Researcher: The target is a carrier domain-containing protein from Methylococcaceae: MTKQQLLRELEILAKAAPGSFDENTRIEGLEGWDSLKTMEFRLLVEEELGRDLDGLKVERARTISDLTILVEDLLEADHP

The starting nanobody, numbered sequentially, is: EVQLVESGGGLVQAGGSLRLSCVASGITVSTRSMAWYRQPPGNERDWVATIIRRITDYADSVKGRFTVSRDNAKNTLYLQMNSLEPEDTATYYCWDARSEIWGQGTLVTVSS

Predicted complex (target, then binder):
């Protein structure tokens, strides 16, 4: 899984337009993001990357980068 | 190569029902975060429904009327549309988040 792929997953979780997120995107402004979506993100990470994320860190994330940094070491390089 | 092919669109009267299919190849639908979008004539593409593992979510305008589901044996995503209204007229698209692939779309026309 690449960082670009992770961003696409986060966009669909948040009901955001495809390609609309960057690292500075604020989670608090996302109408579609709630506690159910944080749980689904944790499940995605466990299933795809094999990491059991701390639920508090996920729930307290303020920006998209706060979520991606939790798994940055497990991400593959983007490929054309 | 990832391909998504929508089908099941057509002309239906208000109050009617249709089931759209999205047949996938190159991916396994049961493991993907996927969505249905629609583009009404002359408008931008709007989000309709999302399926992420066991979680489904719907736009307020379709909640209670539309249901997204999967058939893993057929590698197919479905959109069951009930109580259709003229405002549901659009081309409906299936989308896979990870591959960033859209289907070609299937036209749904709801007459009053």
């Amino acid at each position: 899984m690449t960082k670009q792929q992770l961003l696409r997953e986060l966009e669909i979780l948040a009901k955001a337009a495809p390609g609309s997120f960057d690292e500075n995107t604020r989670i608090e402004g996302l109408e579609g993001w709630d506690s159910l979506k944080t749980m689904e993100f944790r499940l995605l990470v466990e299933e795809e990357l094999g990491r059991d994320l701390d639920g508090l860190k996920v729930e307290r994330a303020r920006t998209i980068s706060d979520l991606t940094i939790l798994v940055e070491d497990l991400l593959e390089a983007d490929h054309p | 190569e990832v391909q998504l092919v929508e089908s099941g669109g057509g002309l239906v009267q208000a109050g009617g029902s249709l089931r759209l299919s999205c047949v996938a190849s190159g991916i396994t639908v049961s493991t993907r975060s996927m969505a249905w979008y629609r583009q009404p004539p002359g408008n931008e593409r709007d989000w309709v429904a999302t399926i992420i593992r066991r979680i489904t979510d719907y736009a307020d305008s379709v909640k209670g009327r539309f249901t997204v589901s999967r058939d893993n044996a057929k590698n197919t995503l479905y959109l069951q549309m009930n109580s259709l209204e003229p405002e549901d007229t659009a081309t409906y698209y299936c989308w896979d988040a990870r591959s960033e692939i859209w289907g070609q779309g299937t036209l749904v026309t709801v007459s009053s």

Modeller: Every structure and outcome here is a computed prediction, not an experimental result.

Researcher: Is swapping the binder's arginine 98 to lysine favourable for binding?

Modeller: No, it is predicted to be unfavourable. Arg98 in CDR3 rests against target Gln5 and forms salt bridges with Glu9 and Glu48. The variant has no reliable placement on the target. Lysine keeps the charge, so its shorter reach may matter in this setting.

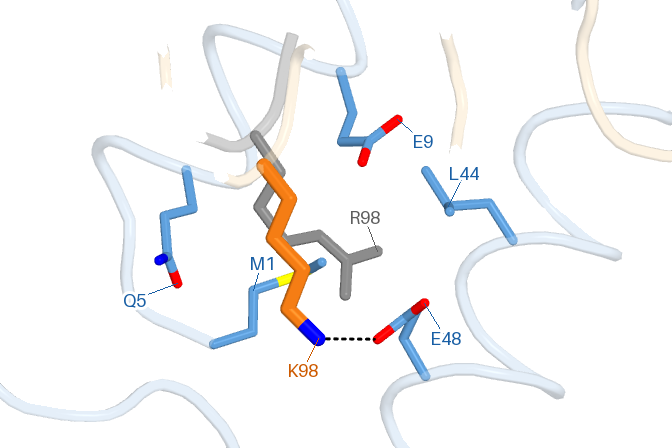
Arginine 98 to lysine near target Gln5, Glu9 and Glu48, with the old side chain gray, the new one orange and target residues blue. Here and below, any dashes link polar atoms that lie close in one sampled model; the description keeps to bonds found in a majority of the models.

Researcher: What happens with methionine 34 to leucine plus threonine 50 to methionine?

Modeller: Predicted binding goes up, making this the running best. In CDR1, either residue at 34 only grazes target Ile12. In CDR2, Thr50 contacts Ile12, while the longer, nonpolar Met50 also reaches target Leu13. Binder Trp47 gains a hydrogen bond to Ile12's backbone. Better hydrophobic coverage is a plausible reason, though neither swap is isolated.

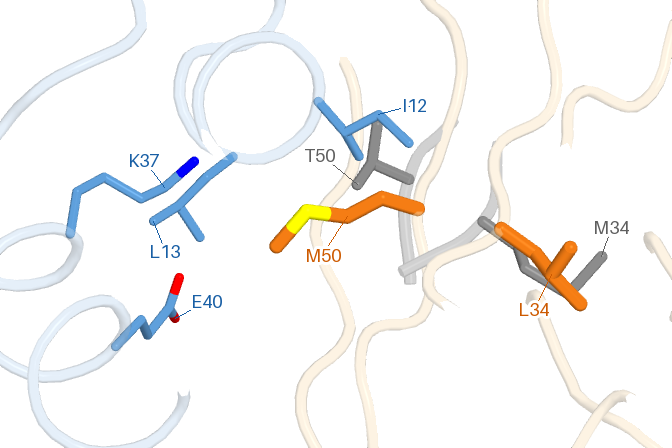
Threonine 50 to methionine and methionine 34 to leucine, with target Ile12, Leu13, Lys37 and Glu40.

Researcher: What's the effect of arginine 54 to tyrosine with tyrosine 58 to aspartate?

Modeller: Negative, as modelled. In CDR2, Arg54 brushes target Glu47, and Tyr54 merely brushes Glu40. Tyr58's backbone hydrogen bond to target Lys15 is missing with Asp58. The binder also loses Trp47's bond to Ile12 and Met50's contact with Leu13, which new contacts elsewhere apparently don't offset.

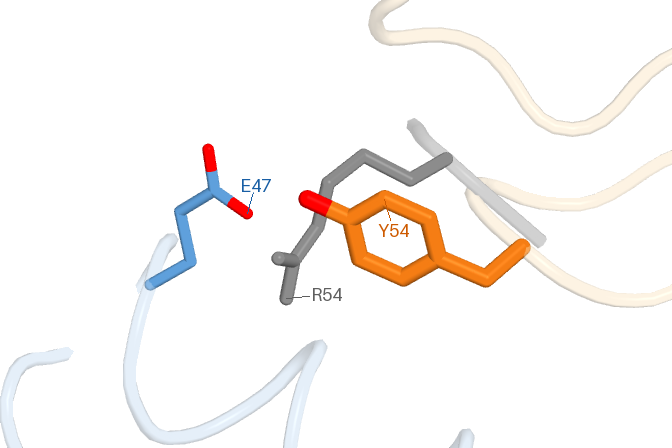
Arginine 54 to tyrosine, with target Glu47.

Researcher: Does arginine 53 to tyrosine with aspartate 57 to isoleucine favour binding?

Modeller: No, the prediction is strongly unfavourable. In CDR2, Arg53 pairs with target Glu48, and Asp57 with target Lys15 and Lys37. Neither replacement can form a salt bridge, which may be why no dependable complex emerges.

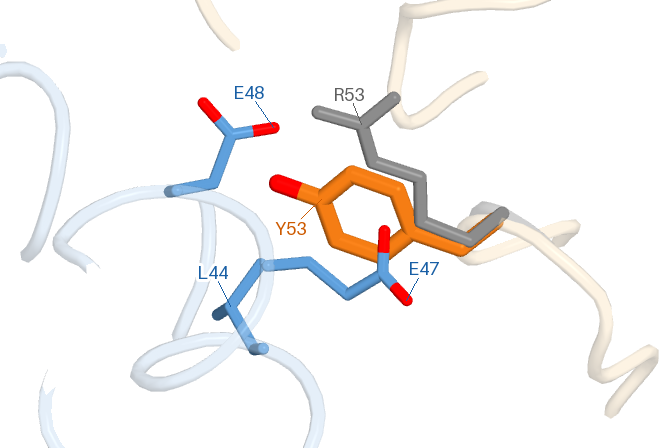
Arginine 53 to tyrosine, overlaid on the earlier pose, with target Leu44, Glu47 and Glu48.

Researcher: What happens with arginine 32 to serine, arginine 53 to methionine and arginine 98 to lysine?

Modeller: Binding likely goes up, and all three swaps enter the running best. Position 32 in CDR1 has no lasting contact either way. Met53 trades the salt bridge to target Glu48 for packing against Leu44 and Glu47. Arg98 has only target Gln5 as a partner by this stage, whereas Lys98 adds salt bridges to Glu9 and Glu48. Lysine fares poorly as a lone swap in the starting design, so its value seems to depend on the surrounding residues.

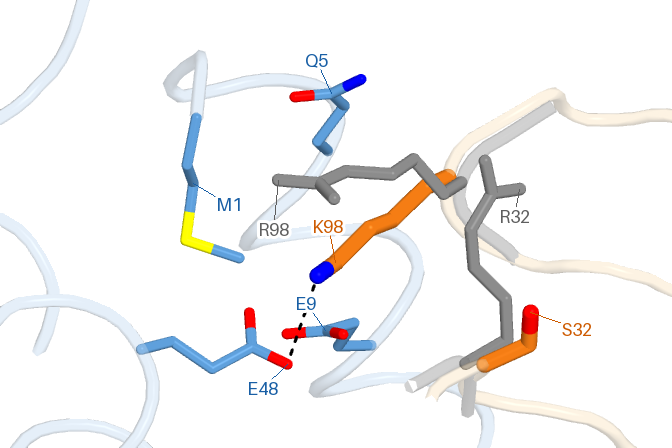
Arginine 98 to lysine and arginine 32 to serine, with target Gln5, Glu9 and Glu48.

Researcher: What's the effect of methionine 50 to threonine, methionine 53 to arginine and alanine 97 to valine?

Modeller: Strongly negative in the prediction, with no settled pose. The swaps remove the methionines lying against target Leu13 and Leu44. Ala97 in CDR3 sits against target Arg8 and Glu9, where valine might be too bulky, but the causes can't be separated.

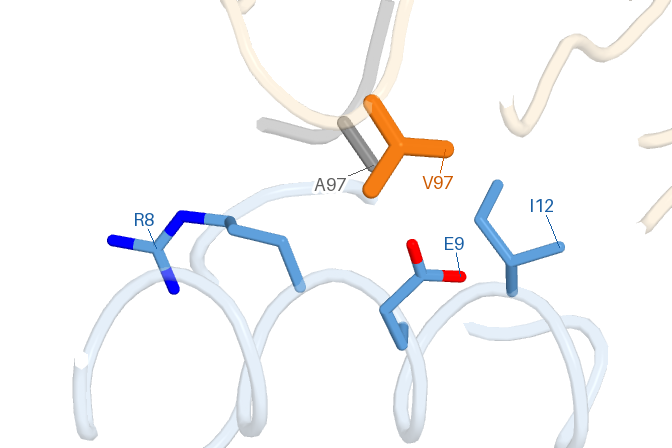
Alanine 97 to valine, with target Arg8, Glu9 and Ile12.

Researcher: Is methionine 50 to threonine and methionine 53 to arginine favourable alongside lysine 98 to arginine?

Modeller: No, it is computed to be far worse. Three interface positions revert, giving up both methionines and the lysine that bridges target Glu9 and Glu48, and the placement becomes uncertain. The two methionine swaps are shared with the previous variant, so valine need not be the cause there.

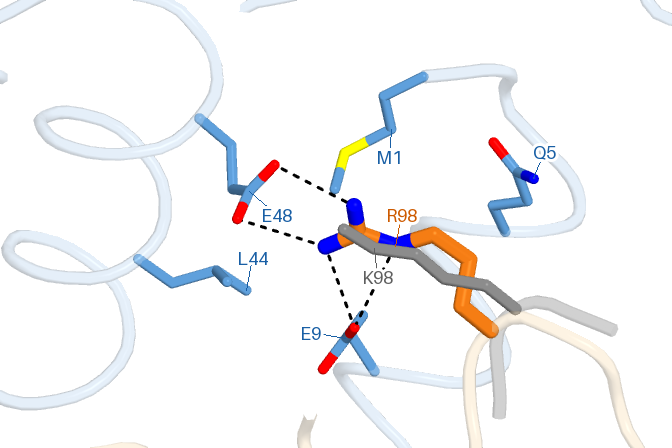
Lysine 98 to arginine, with target Gln5, Glu9, Leu44 and Glu48.

Researcher: What happens with methionine 53 to asparagine and tryptophan 95 to glutamate?

Modeller: Predicted binding falls sharply, without a trustworthy pose. Met53 covers target Leu44 and Glu47, and Trp95 in CDR3 lies against target Pro18. Smaller polar or charged side chains probably make poor partners for leucine and proline.

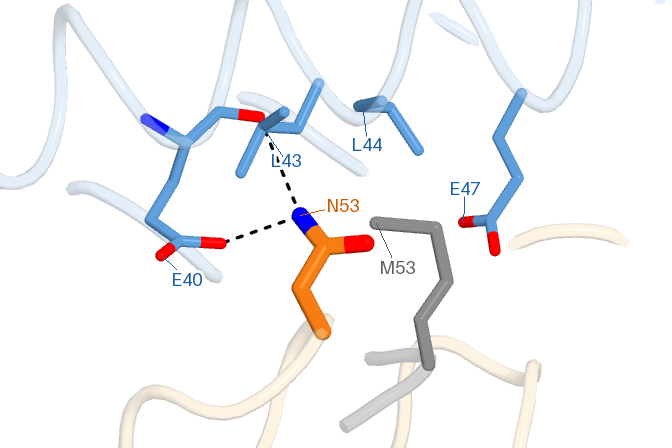
Methionine 53 to asparagine, with target Glu40, Leu43, Leu44 and Glu47.

Researcher: And the effect of isoleucine 52 to threonine with glutamate 100 to phenylalanine?

Modeller: Very negative, as computed. Ile52 in CDR2 nestles against target Ile12 and Leu13, while Glu100 in CDR3 hydrogen-bonds to target Gln4 and pairs with Arg8. Threonine offers less nonpolar surface and phenylalanine no charge. Either could explain the lack of a clear pose.

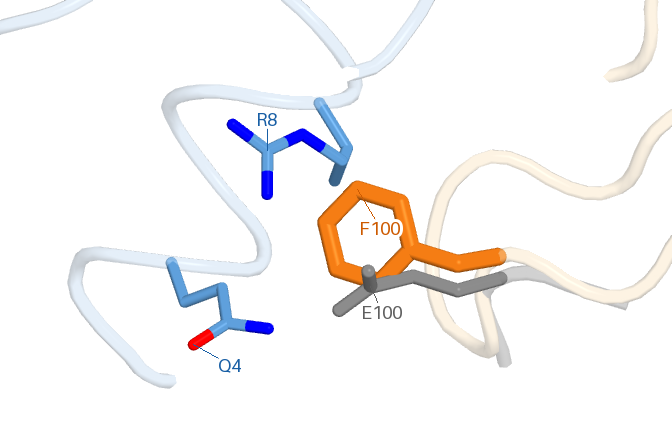
Glutamate 100 to phenylalanine, overlaid on the earlier pose, with target Gln4 and Arg8.

Researcher: Is threonine 28 to aspartate favourable?

Modeller: It is predicted to be about neutral. Neither side chain at this CDR1 position keeps contact with the target, so the added charge has no evident partner. The running best retains threonine.

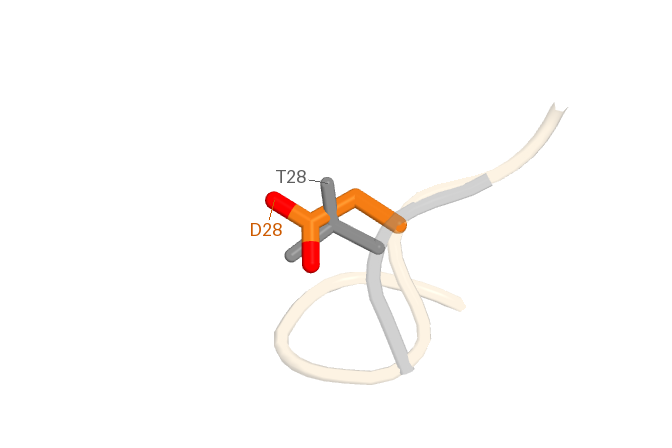
Threonine 28 to aspartate, with no target residue close enough to draw.

Researcher: What happens with methionine 50 to isoleucine and tyrosine 58 to leucine?

Modeller: Binding likely drops a long way, and the pose is unresolved. Met50 touches target Leu13, and Tyr58 bonds to target Lys15 through its backbone. Leucine could make that same bond in principle, so any harm at 58 would probably be indirect.

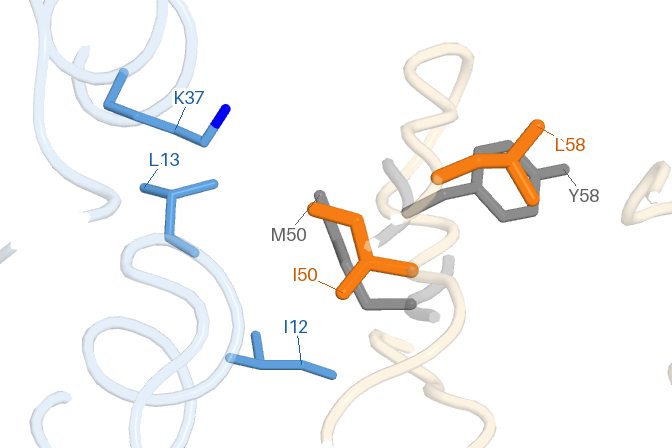
Methionine 50 to isoleucine and tyrosine 58 to leucine, with target Ile12, Leu13 and Lys37.

Researcher: What's the effect of methionine 50 to isoleucine alone?

Modeller: Strongly negative in the prediction. This swap is enough to leave the binder without a reliable pose. Both residues are hydrophobic, which suggests shape matters: flexible methionine reaches target Leu13, while shorter, branched isoleucine may not fit as well.

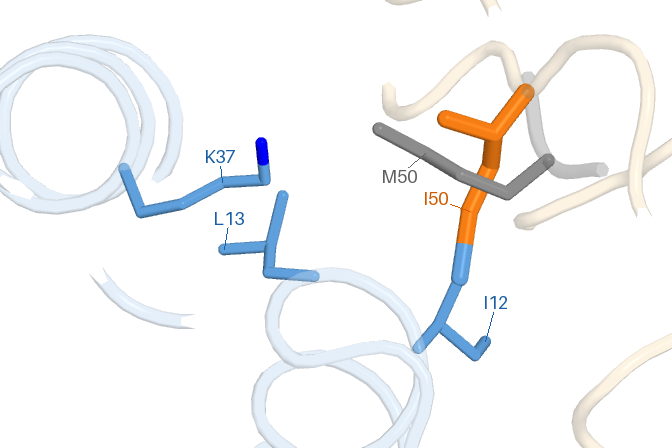
Methionine 50 to isoleucine, with target Ile12, Leu13 and Lys37.

Researcher: Is isoleucine 52 to glutamate favourable?

Modeller: No, it is modelled as highly unfavourable, with no convincing complex. It puts a charge where isoleucine meets target Ile12 and Leu13, near the acidic Glu9 and Glu48. Burying that charge is probably costly, consistent with the poor result for the variant carrying polar Thr52.

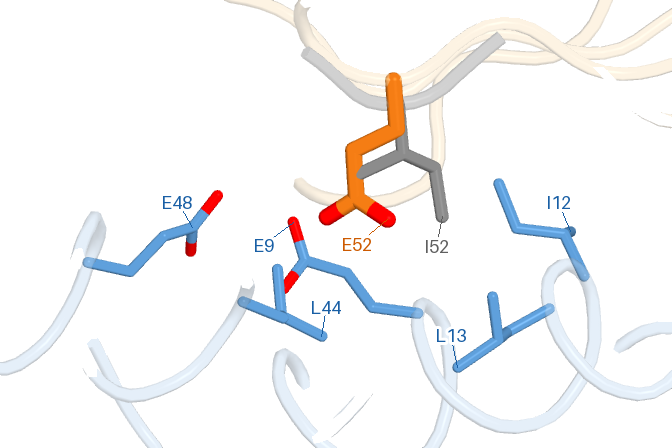
Isoleucine 52 to glutamate, overlaid on the earlier pose, with target Glu9, Ile12, Leu13 and Glu48.

Researcher: What happens with serine 99 to asparagine?

Modeller: Binding likely goes up, and Asn99 joins the running best. Neither residue at this CDR3 position holds a contact, so nothing direct explains the gain. Binder Met50 and Ala97 regain target Ile12, while Ile52 loses Leu13 and Ala97 loses Glu9. The loop may be seating a little differently.

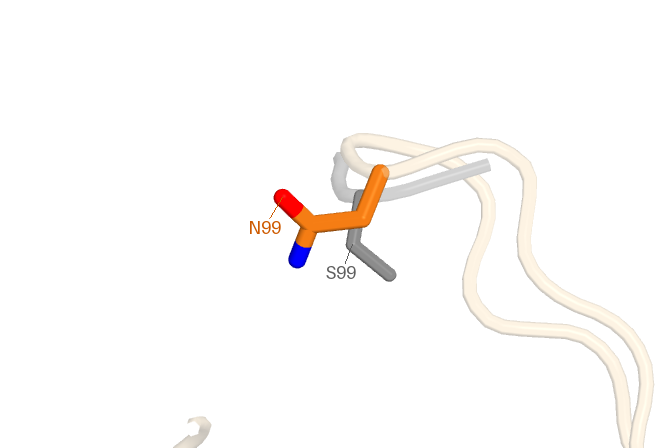
Serine 99 to asparagine, with no target residue close enough to draw.

Researcher: What's the effect of serine 33 to arginine, aspartate 57 to arginine and lysine 98 to proline?

Modeller: Severely negative, as predicted, with no firm placement. Ser33 in CDR1 hydrogen-bonds to target Glu9, where arginine is much bulkier. Arg57 would face target Lys15 and Lys37 with like charge, and Pro98 cannot bridge Glu9 and Glu48. Any of these could contribute.

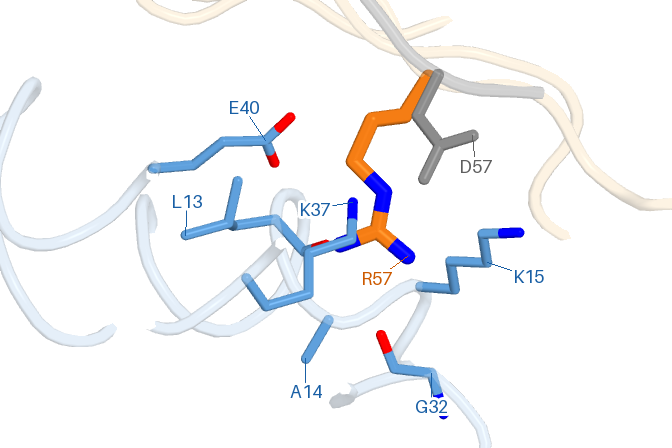
Aspartate 57 to arginine, overlaid on the earlier pose, with target Lys15, Lys37 and Glu40.

Researcher: Is serine 33 to arginine favourable with tyrosine 58 to threonine?

Modeller: No, predicted binding is far worse. Arg33 replaces serine's hydrogen bond with salt bridges to target Glu9, Glu47 and Glu48, and Thr58 keeps the backbone bond to Lys15. However, binder Met50 loses target Leu13, and Ile52 loses Ile12 and Leu44. The new salt bridges seem not to compensate for disturbed hydrophobic packing, though neither swap is isolated.

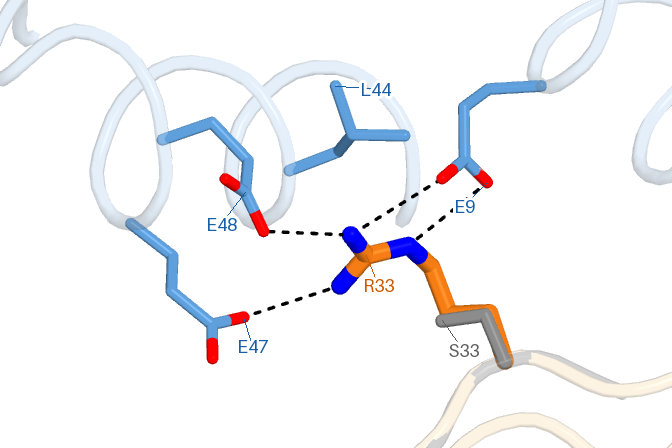
Serine 33 to arginine, with the old binder overlaid on the new pose beside target Glu9, Leu44, Glu47 and Glu48.

Researcher: Which design is best overall?

Modeller: The one carrying Ser32, Leu34, Met50, Met53, Lys98 and Asn99. It is predicted to bind far better than the start, with a confidently modelled interface: EVQLVESGGGLVQAGGSLRLSCVASGITVSTSSLAWYRQPPGNERDWVAMIIMRITDYADSVKGRFTVSRDNAKNTLYLQMNSLEPEDTATYYCWDAKNEIWGQGTLVTVSS

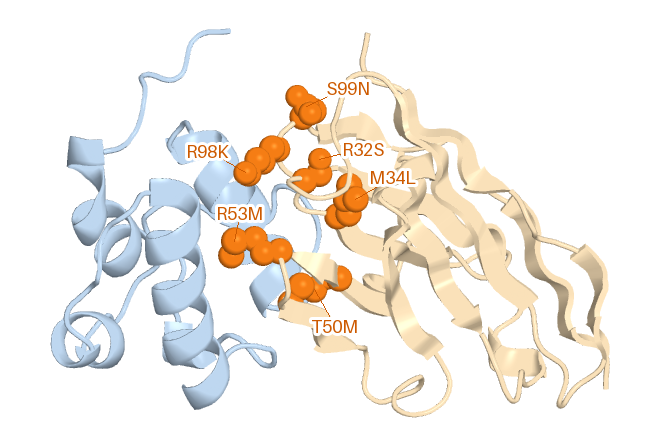
The final complex, with the target pale blue, the binder pale orange and side chains that differ from the start as orange spheres.

Researcher: What does this target want from a binder?

Modeller: The predictions favour hydrophobic cover for its helical residues Ile12, Leu13 and Leu44, supplied by a flexible methionine at binder position 50, isoleucine at 52 and methionine at 53. The binder's aromatic Tyr37, Trp95 and Trp102 meet the target's loop residue Pro18, while Trp47 bonds to Ile12's backbone.

Around that core, they favour complementary charges: binder Asp57 for target Lys15 and Lys37, Glu100 for Arg8, and, in this setting, Lys98 for Glu9 and Glu48. Small side chains at binder 33 and 97 appear to suit the fit, and asparagine at 99 seems to help indirectly.

They argue against isoleucine at 50, a charged or probably any polar residue at 52, and extra salt bridges that come at the expense of hydrophobic packing.